Mutating a nanobody against a Streptomyces metalloprotease

The target is a Streptomyces metalloprotease, possibly a single domain of it: MPARESTAAAVDYVLSIEYDIANLSPSGGSLTITAGGPCVEDGQRDFTVNDVRDAWPSWNDRISSFQGFNTCDVNHYEHQVRNGGDTTGPKRSMTTMGDMSNKTTGLTFG

The starting binder is this nanobody, numbered sequentially along its chain: QVKLEESGGGSVQAGGSLRLSCAASGHIDRIDRMGWFRQVPGKEREGVARIFIGDGATWYADSVRDRFTISQDNAKNTVYLQMNSLKLEDTAIYYCTLTYLPSGGSPRFEQVWGQGTQVTVSS

All structures and binding effects here are computed rather than measured, and may be mistaken.

Problem. In the binder's CDR1, D32 lies against target F47 and T48 and hydrogen-bonds to the T48 backbone. Where does the D32Y mutant land relative to the starting design?

Solution. Below it in predicted binding, with no reliable placement on the target. A bulky ring probably cannot reproduce the short aspartate's bond to this strand. The starting sequence remains the working design, which changes only when a mutant beats it.

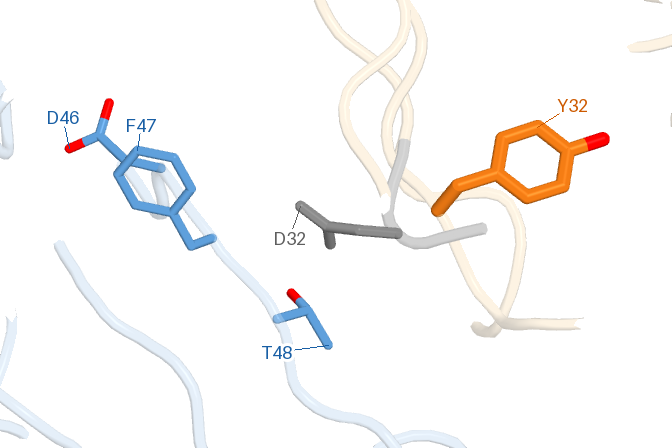
Binder D32Y beside target D46, F47 and T48, with the old side chain gray, the new one orange and target residues blue. The close-ups each come from a single predicted structure, whose polar contacts are dashed; the text follows the consensus of the predictions, so the two can differ.

Problem. Binder T99, in CDR3, touches target F47. What would you expect from T99A?

Solution. Expect roughly unchanged binding. Alanine makes no lasting contact with the target, so the threonine's contact seems to contribute little. The mutation is not kept.

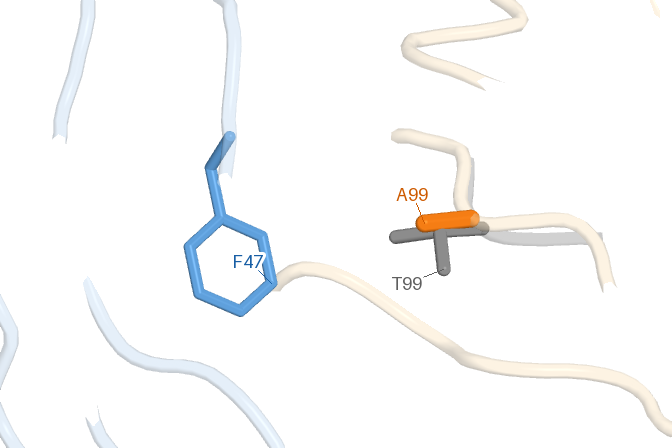
Binder T99A beside target F47.

Problem. Binder F109, in CDR3, nestles among target L15, I33, A35, F47, T48, V49 and the target's own F109, while pairing backbones with target T34. Is there any binding penalty from combining F109L with D32Y, at the aspartate bonded to target T48?

Solution. Yes, a penalty is predicted, and the binder's position becomes uncertain. D32Y does this alone, so the mutant says little about leucine.

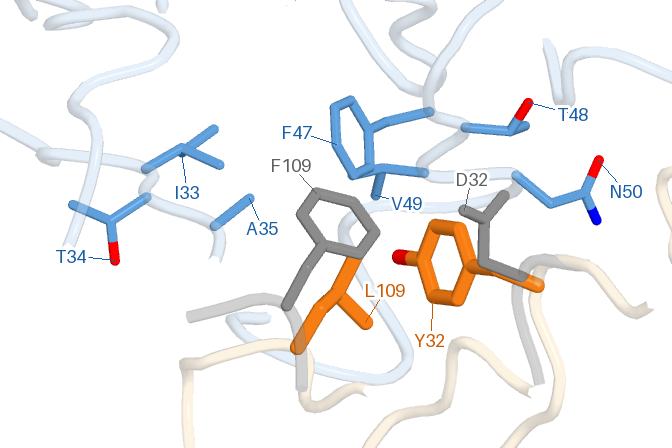
Binder F109L and D32Y, overlaid on the earlier pose, with target I33, T34, A35 and F47 to N50.

Problem. Binder F52, in CDR2, rests on target R45 and D46, and binder D32 bonds to target T48. Is the D32S, F52Y mutant a gain, a loss or neutral for binding?

Solution. A predicted loss, without a dependable pose. Serine removes a charge and shortens the reach, while tyrosine adds a hydroxyl, and either could be responsible.

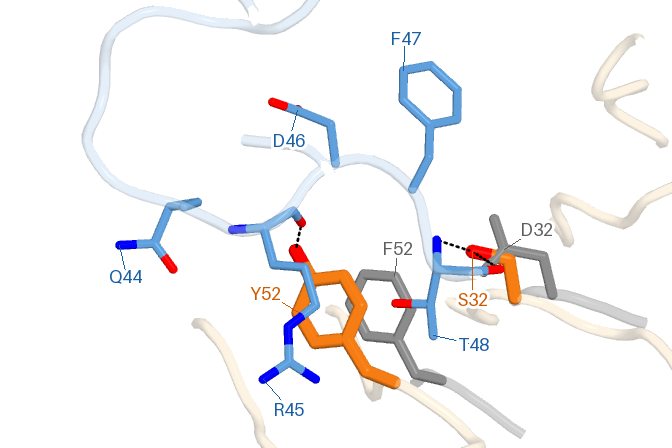
Binder F52Y and D32S with target Q44 to T48.

Problem. Binder P107, in CDR3, touches target L31, T32, I33 and W56 and hydrogen-bonds through its backbone to target T34. How does the P107Q mutant bind compared with the working design?

Solution. It is predicted to bind far more tightly. Glutamine gives up the I33 contact but keeps the others, including the backbone pairing with T34, and adds a hydrogen bond to the target T32 backbone. Binder S106 also gains a backbone hydrogen bond to target W56. An exposed strand edge offers polar groups that glutamine's amide can satisfy, and removing proline's ring may let the loop settle. P107Q joins the working design.

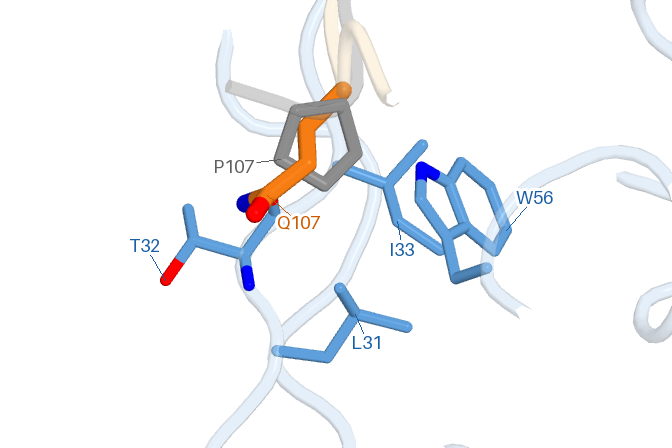
Binder P107Q among target L31, T32, I33 and W56.

Problem. Binder R50, in CDR2, now only grazes target R45 and D46. What happens to binding in the R50K mutant?

Solution. It likely stays put. Lysine keeps the positive charge and hydrogen-bonds to the target R45 backbone, apparently an even trade at a loose contact. Arginine stays.

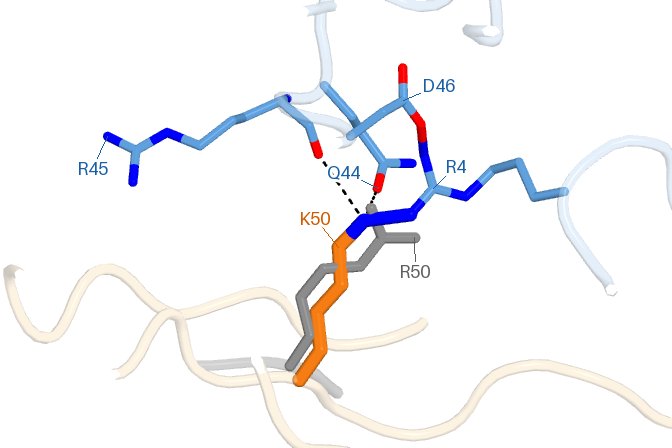
Binder R50K near target R4, Q44, R45 and D46.

Problem. In CDR2, binder G54 makes a backbone hydrogen bond to target R82, and binder A57 just brushes target R45. Where does the G54A, A57M mutant land relative to the working design?

Solution. Above it in predicted binding. A54 keeps the R82 bond and adds contact with target N50, and M57 lies along target R45, although binder D55 loses touch with target V81. Both larger side chains plausibly cover more surface, but their shares cannot be separated. Both are carried forward.

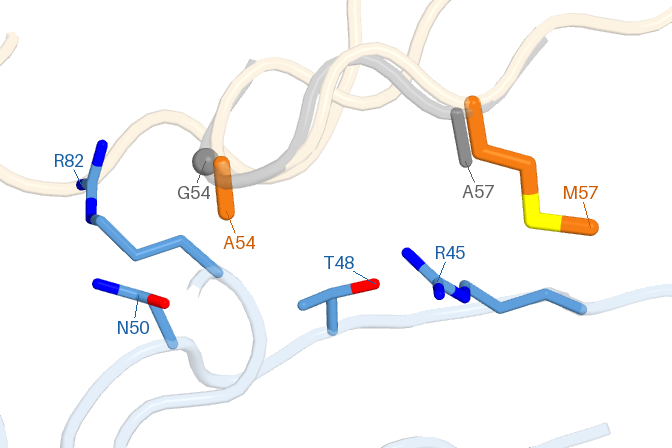
Binder G54A and A57M with target R45, T48, N50 and R82.

Problem. Binder M57 leans on target R45, while binder T97, in CDR3, has no stable target contact. What would you expect from M57N together with T97N?

Solution. Expect about the same binding. N57 still meets R45, and N97 stays clear of the target. Binder R50 gains a bond to the target R45 backbone and binder F52 reaches target F47, with no net benefit. Methionine seems not to be uniquely suited to 57, and neither mutation is kept.

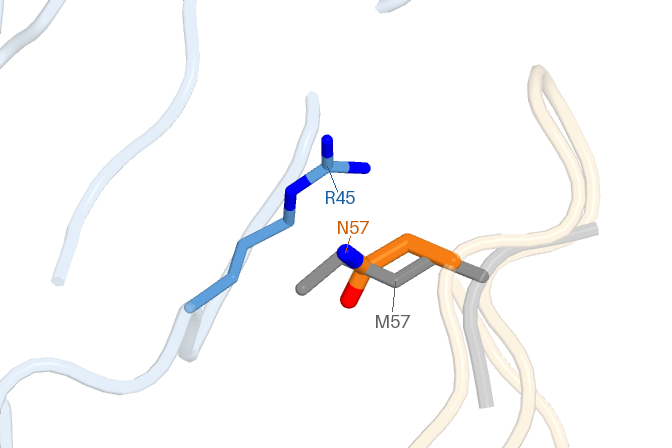
Binder M57N beside target R45.

Problem. The ring of binder F52 covers target R45 and D46. Is there any binding penalty from F52N?

Solution. Yes, the prediction shows one. Asparagine reaches only R45, and binder M57 loses its own contact with that residue. The broad nonpolar ring probably both covers this surface and supports its neighbor, so F52 stays.

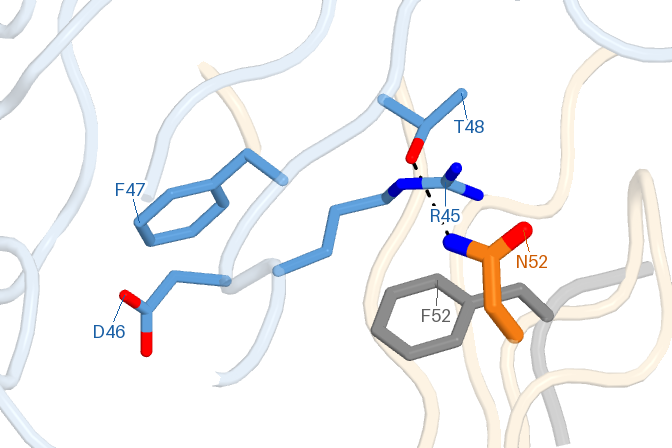
Binder F52N with target R45 to T48.

Problem. Binder G105, in CDR3, hydrogen-bonds through its backbone to target W56. Is G105W a gain, a loss or neutral for binding?

Solution. A large predicted loss. The tryptophan touches target P57, but the W56 bond is gone. The loop may need glycine's small size or backbone freedom to approach W56, and glycine is retained.

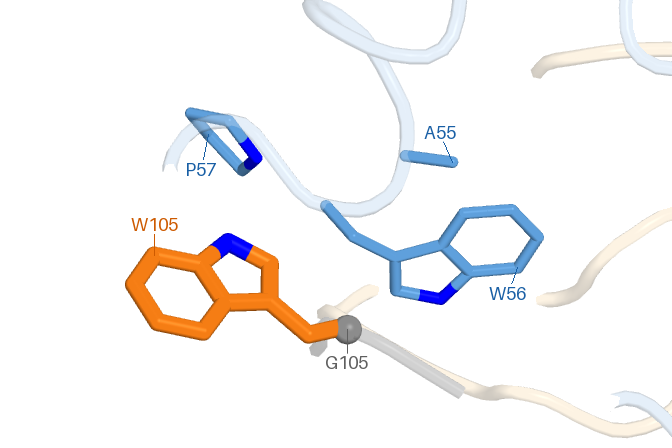
Binder G105W beside target A55, W56 and P57.

Problem. Binder M57 sits against the positively charged target R45. How does the M57E mutant bind compared with the working design?

Solution. It is predicted to bind about equally well. Glutamate keeps the contact and adds a salt bridge, and binder R50 bonds to the target R45 backbone. Exposed charge pairs often gain little, because both partners give up water to form them. M57 stays.

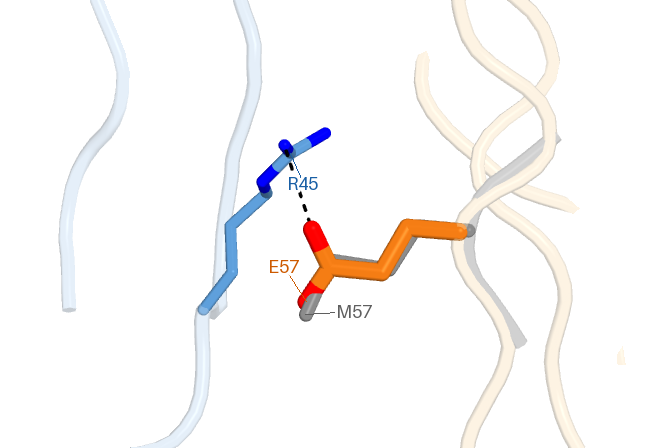
Binder M57E beside target R45.

Problem. Binder S106, in CDR3, makes a backbone hydrogen bond to target W56. What happens to binding in the S106M mutant?

Solution. It likely drops sharply, and no convincing complex emerges. Although the bond comes from the backbone, a long side chain may crowd the loop out of position. Serine is retained.

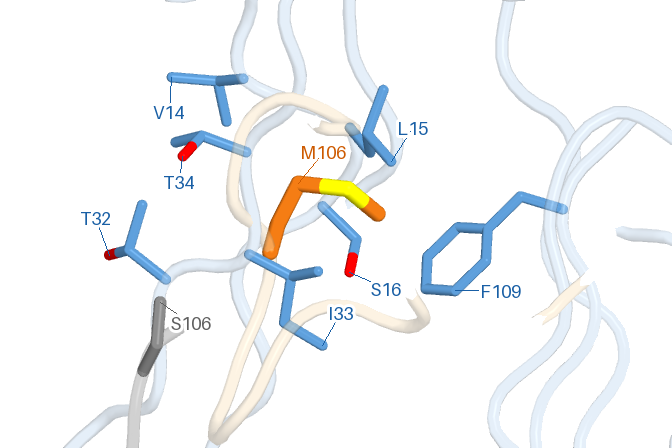
Binder S106M, overlaid on the earlier pose, near target V14 to S16 and T32 to T34.

Problem. Binder F52 spans target R45 and D46. Where does the F52T mutant land relative to the working design?

Solution. Below it in predicted binding. Threonine touches target T48 instead of either original partner. Like asparagine, it seems too small to replace the ring, and it is discarded.

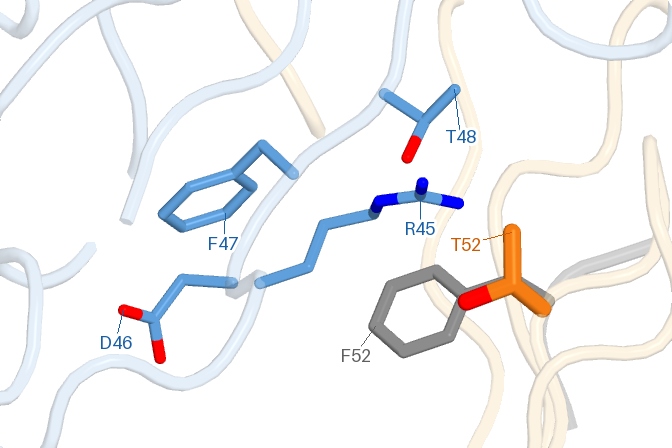
Binder F52T with target R45 to T48.

Problem. Binder W59, in CDR2, rests on target Q44. What would you expect from W59F?

Solution. Expect little change in binding. Phenylalanine touches target Q44 and R45, binder R50 hydrogen-bonds to both, and binder F52 reaches target F47. A smaller aromatic ring appears sufficient here, but the extra contacts bring no advantage and W59 stays.

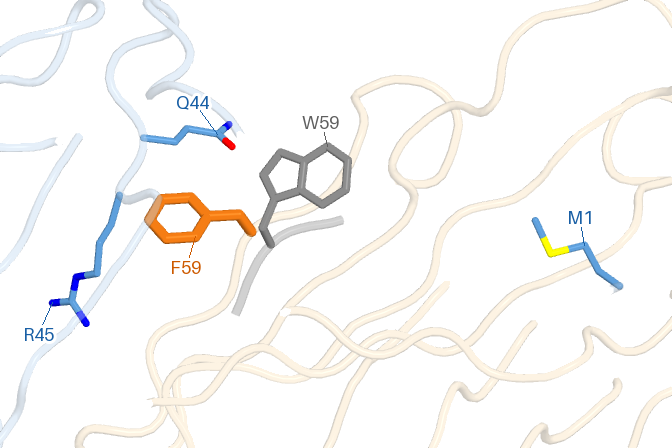
Binder W59F with target M1, Q44 and R45.

Problem. Binder F109 occupies the pocket lined by target L15, I33, A35, F47 and V49. Is there any binding penalty from F109Y?

Solution. Yes, a heavy one is predicted, and the mutant finds no settled pose. The only addition is a hydroxyl, which probably has neither room nor a hydrogen-bond partner in this hydrophobic pocket. Phenylalanine stays.

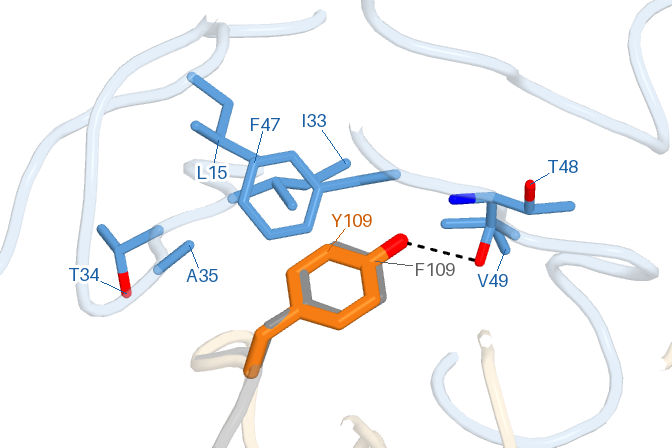
Binder F109Y among target L15, I33 to A35 and F47 to V49.

Problem. Binder R33, in CDR1, hydrogen-bonds to the backbone of target D46. Is R33N a gain, a loss or neutral for binding?

Solution. A predicted gain. Asparagine loses that bond and scarcely reaches D46, so the contacts do not explain the improvement. Perhaps the long, charged arginine cost more to accommodate than its bond returned. R33N enters the working design.

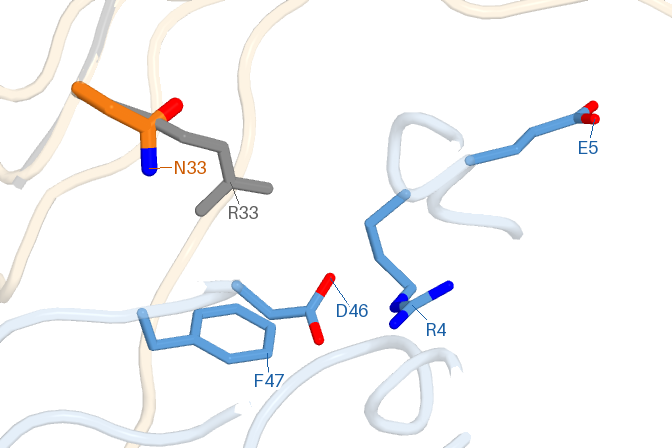
Binder R33N near target R4, E5, D46 and F47.

Problem. With N33 in place, binder F52 still lies on target R45 and D46. How does the single F52Y mutant bind compared with the working design?

Solution. It is predicted to bind more weakly. Tyrosine touches R45 and bonds to its backbone, but leaves D46, and the pose shifts. Binder N33 and R50 gain hydrogen bonds to target D46 and Q44, while binder R30, M57 and W59 lose contact with target A55, R45 and M1, respectively. Satisfying the hydroxyl seems to cost packing elsewhere, so F52 remains.

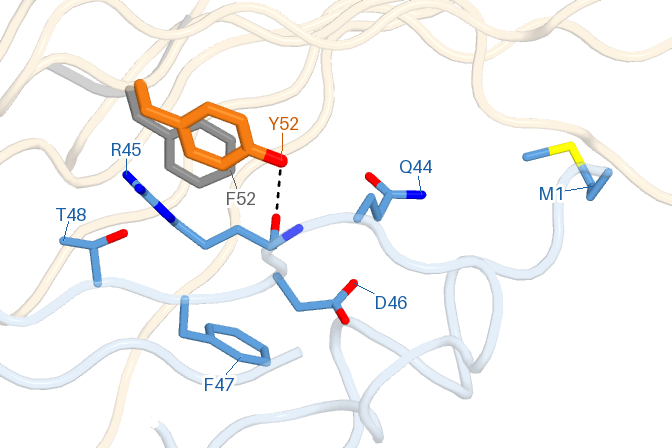
Binder F52Y with target M1 and Q44 to T48.

Problem. Binder W59 now touches target M1, P2 and Q44, and binder F109 fills the pocket between target I33 and F47. What happens to binding with W59L and F109L together?

Solution. It likely falls steeply, with no trustworthy pose. Leucine may underfill the pocket, but two aromatic rings disappear at once and neither can take the blame alone. The pair is discarded.

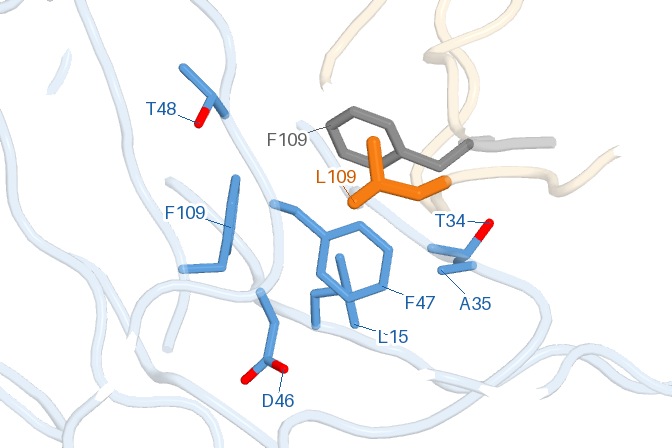
Binder F109L, overlaid on the earlier pose, with target L15, T34, A35, D46, F47 and T48.

Problem. Binder R108, in CDR3, forms a salt bridge with target D12, bonds to the target V11 backbone and touches target T34 and A35. Where does R108L, combined with W59F at the contact with target M1, P2 and Q44, land relative to the working design?

Solution. Far below it in predicted binding, with its placement unresolved. Leucine can make neither of arginine's polar bonds, and W59F was tolerated before, so R108L is the likelier cause. That earlier design lacked W59's contacts with M1 and P2, however, so doubt remains. Neither mutation is kept.

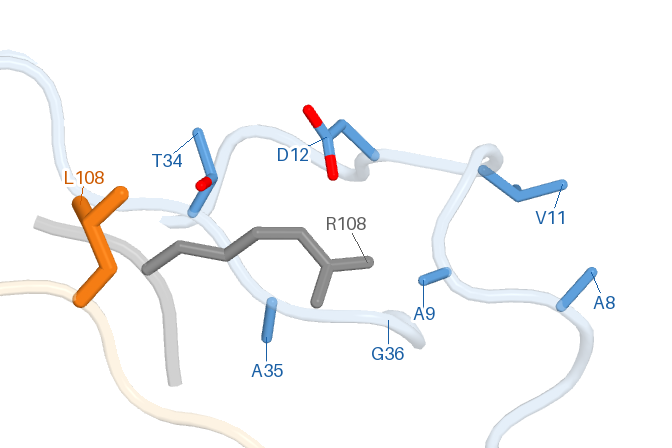
Binder R108L, overlaid on the earlier pose, near target V11, D12 and T34 to G36.

The best design overall carries R33N, G54A, A57M and P107Q. It has a confidently modelled interface and is predicted to bind far better than the start: QVKLEESGGGSVQAGGSLRLSCAASGHIDRIDNMGWFRQVPGKEREGVARIFIADGMTWYADSVRDRFTISQDNAKNTVYLQMNSLKLEDTAIYYCTLTYLPSGGSQRFEQVWGQGTQVTVSS

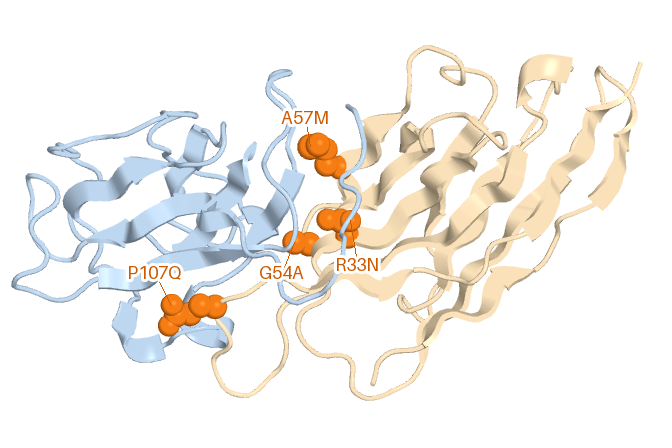
The final complex, with the target pale blue, the binder pale orange and side chains that differ from the start as orange spheres.

The predictions favor a binder anchored by CDR3 along the target strand from L31 to A35. Binder position 109 suits phenylalanine, which fills the hydrophobic pocket while pairing backbones with target T34. Position 107 favors glutamine over proline, with a bond to the target T32 backbone. Glycine at 105 and serine at 106 keep the loop's backbone against target W56, and arginine at 108 probably matters for its pairing with target D12.

Along the target's D46 to V49 strand, the predictions favor keeping binder D32 bonded to target T48, phenylalanine at 52 over target R45 and D46, and asparagine rather than arginine at 33. Binder A54 and M57 help as a pair, though 57 also accepts polar side chains. Binder positions 50, 59 and 99 tolerate the modest substitutions tried singly.

The changes to avoid, on these predictions, are bulk at binder 32, 105 or 106, a hydroxyl on the ring at 52 or 109, and a small polar residue at 52. An extra hydrogen bond or salt bridge does not by itself promise better predicted binding, especially when it displaces existing packing.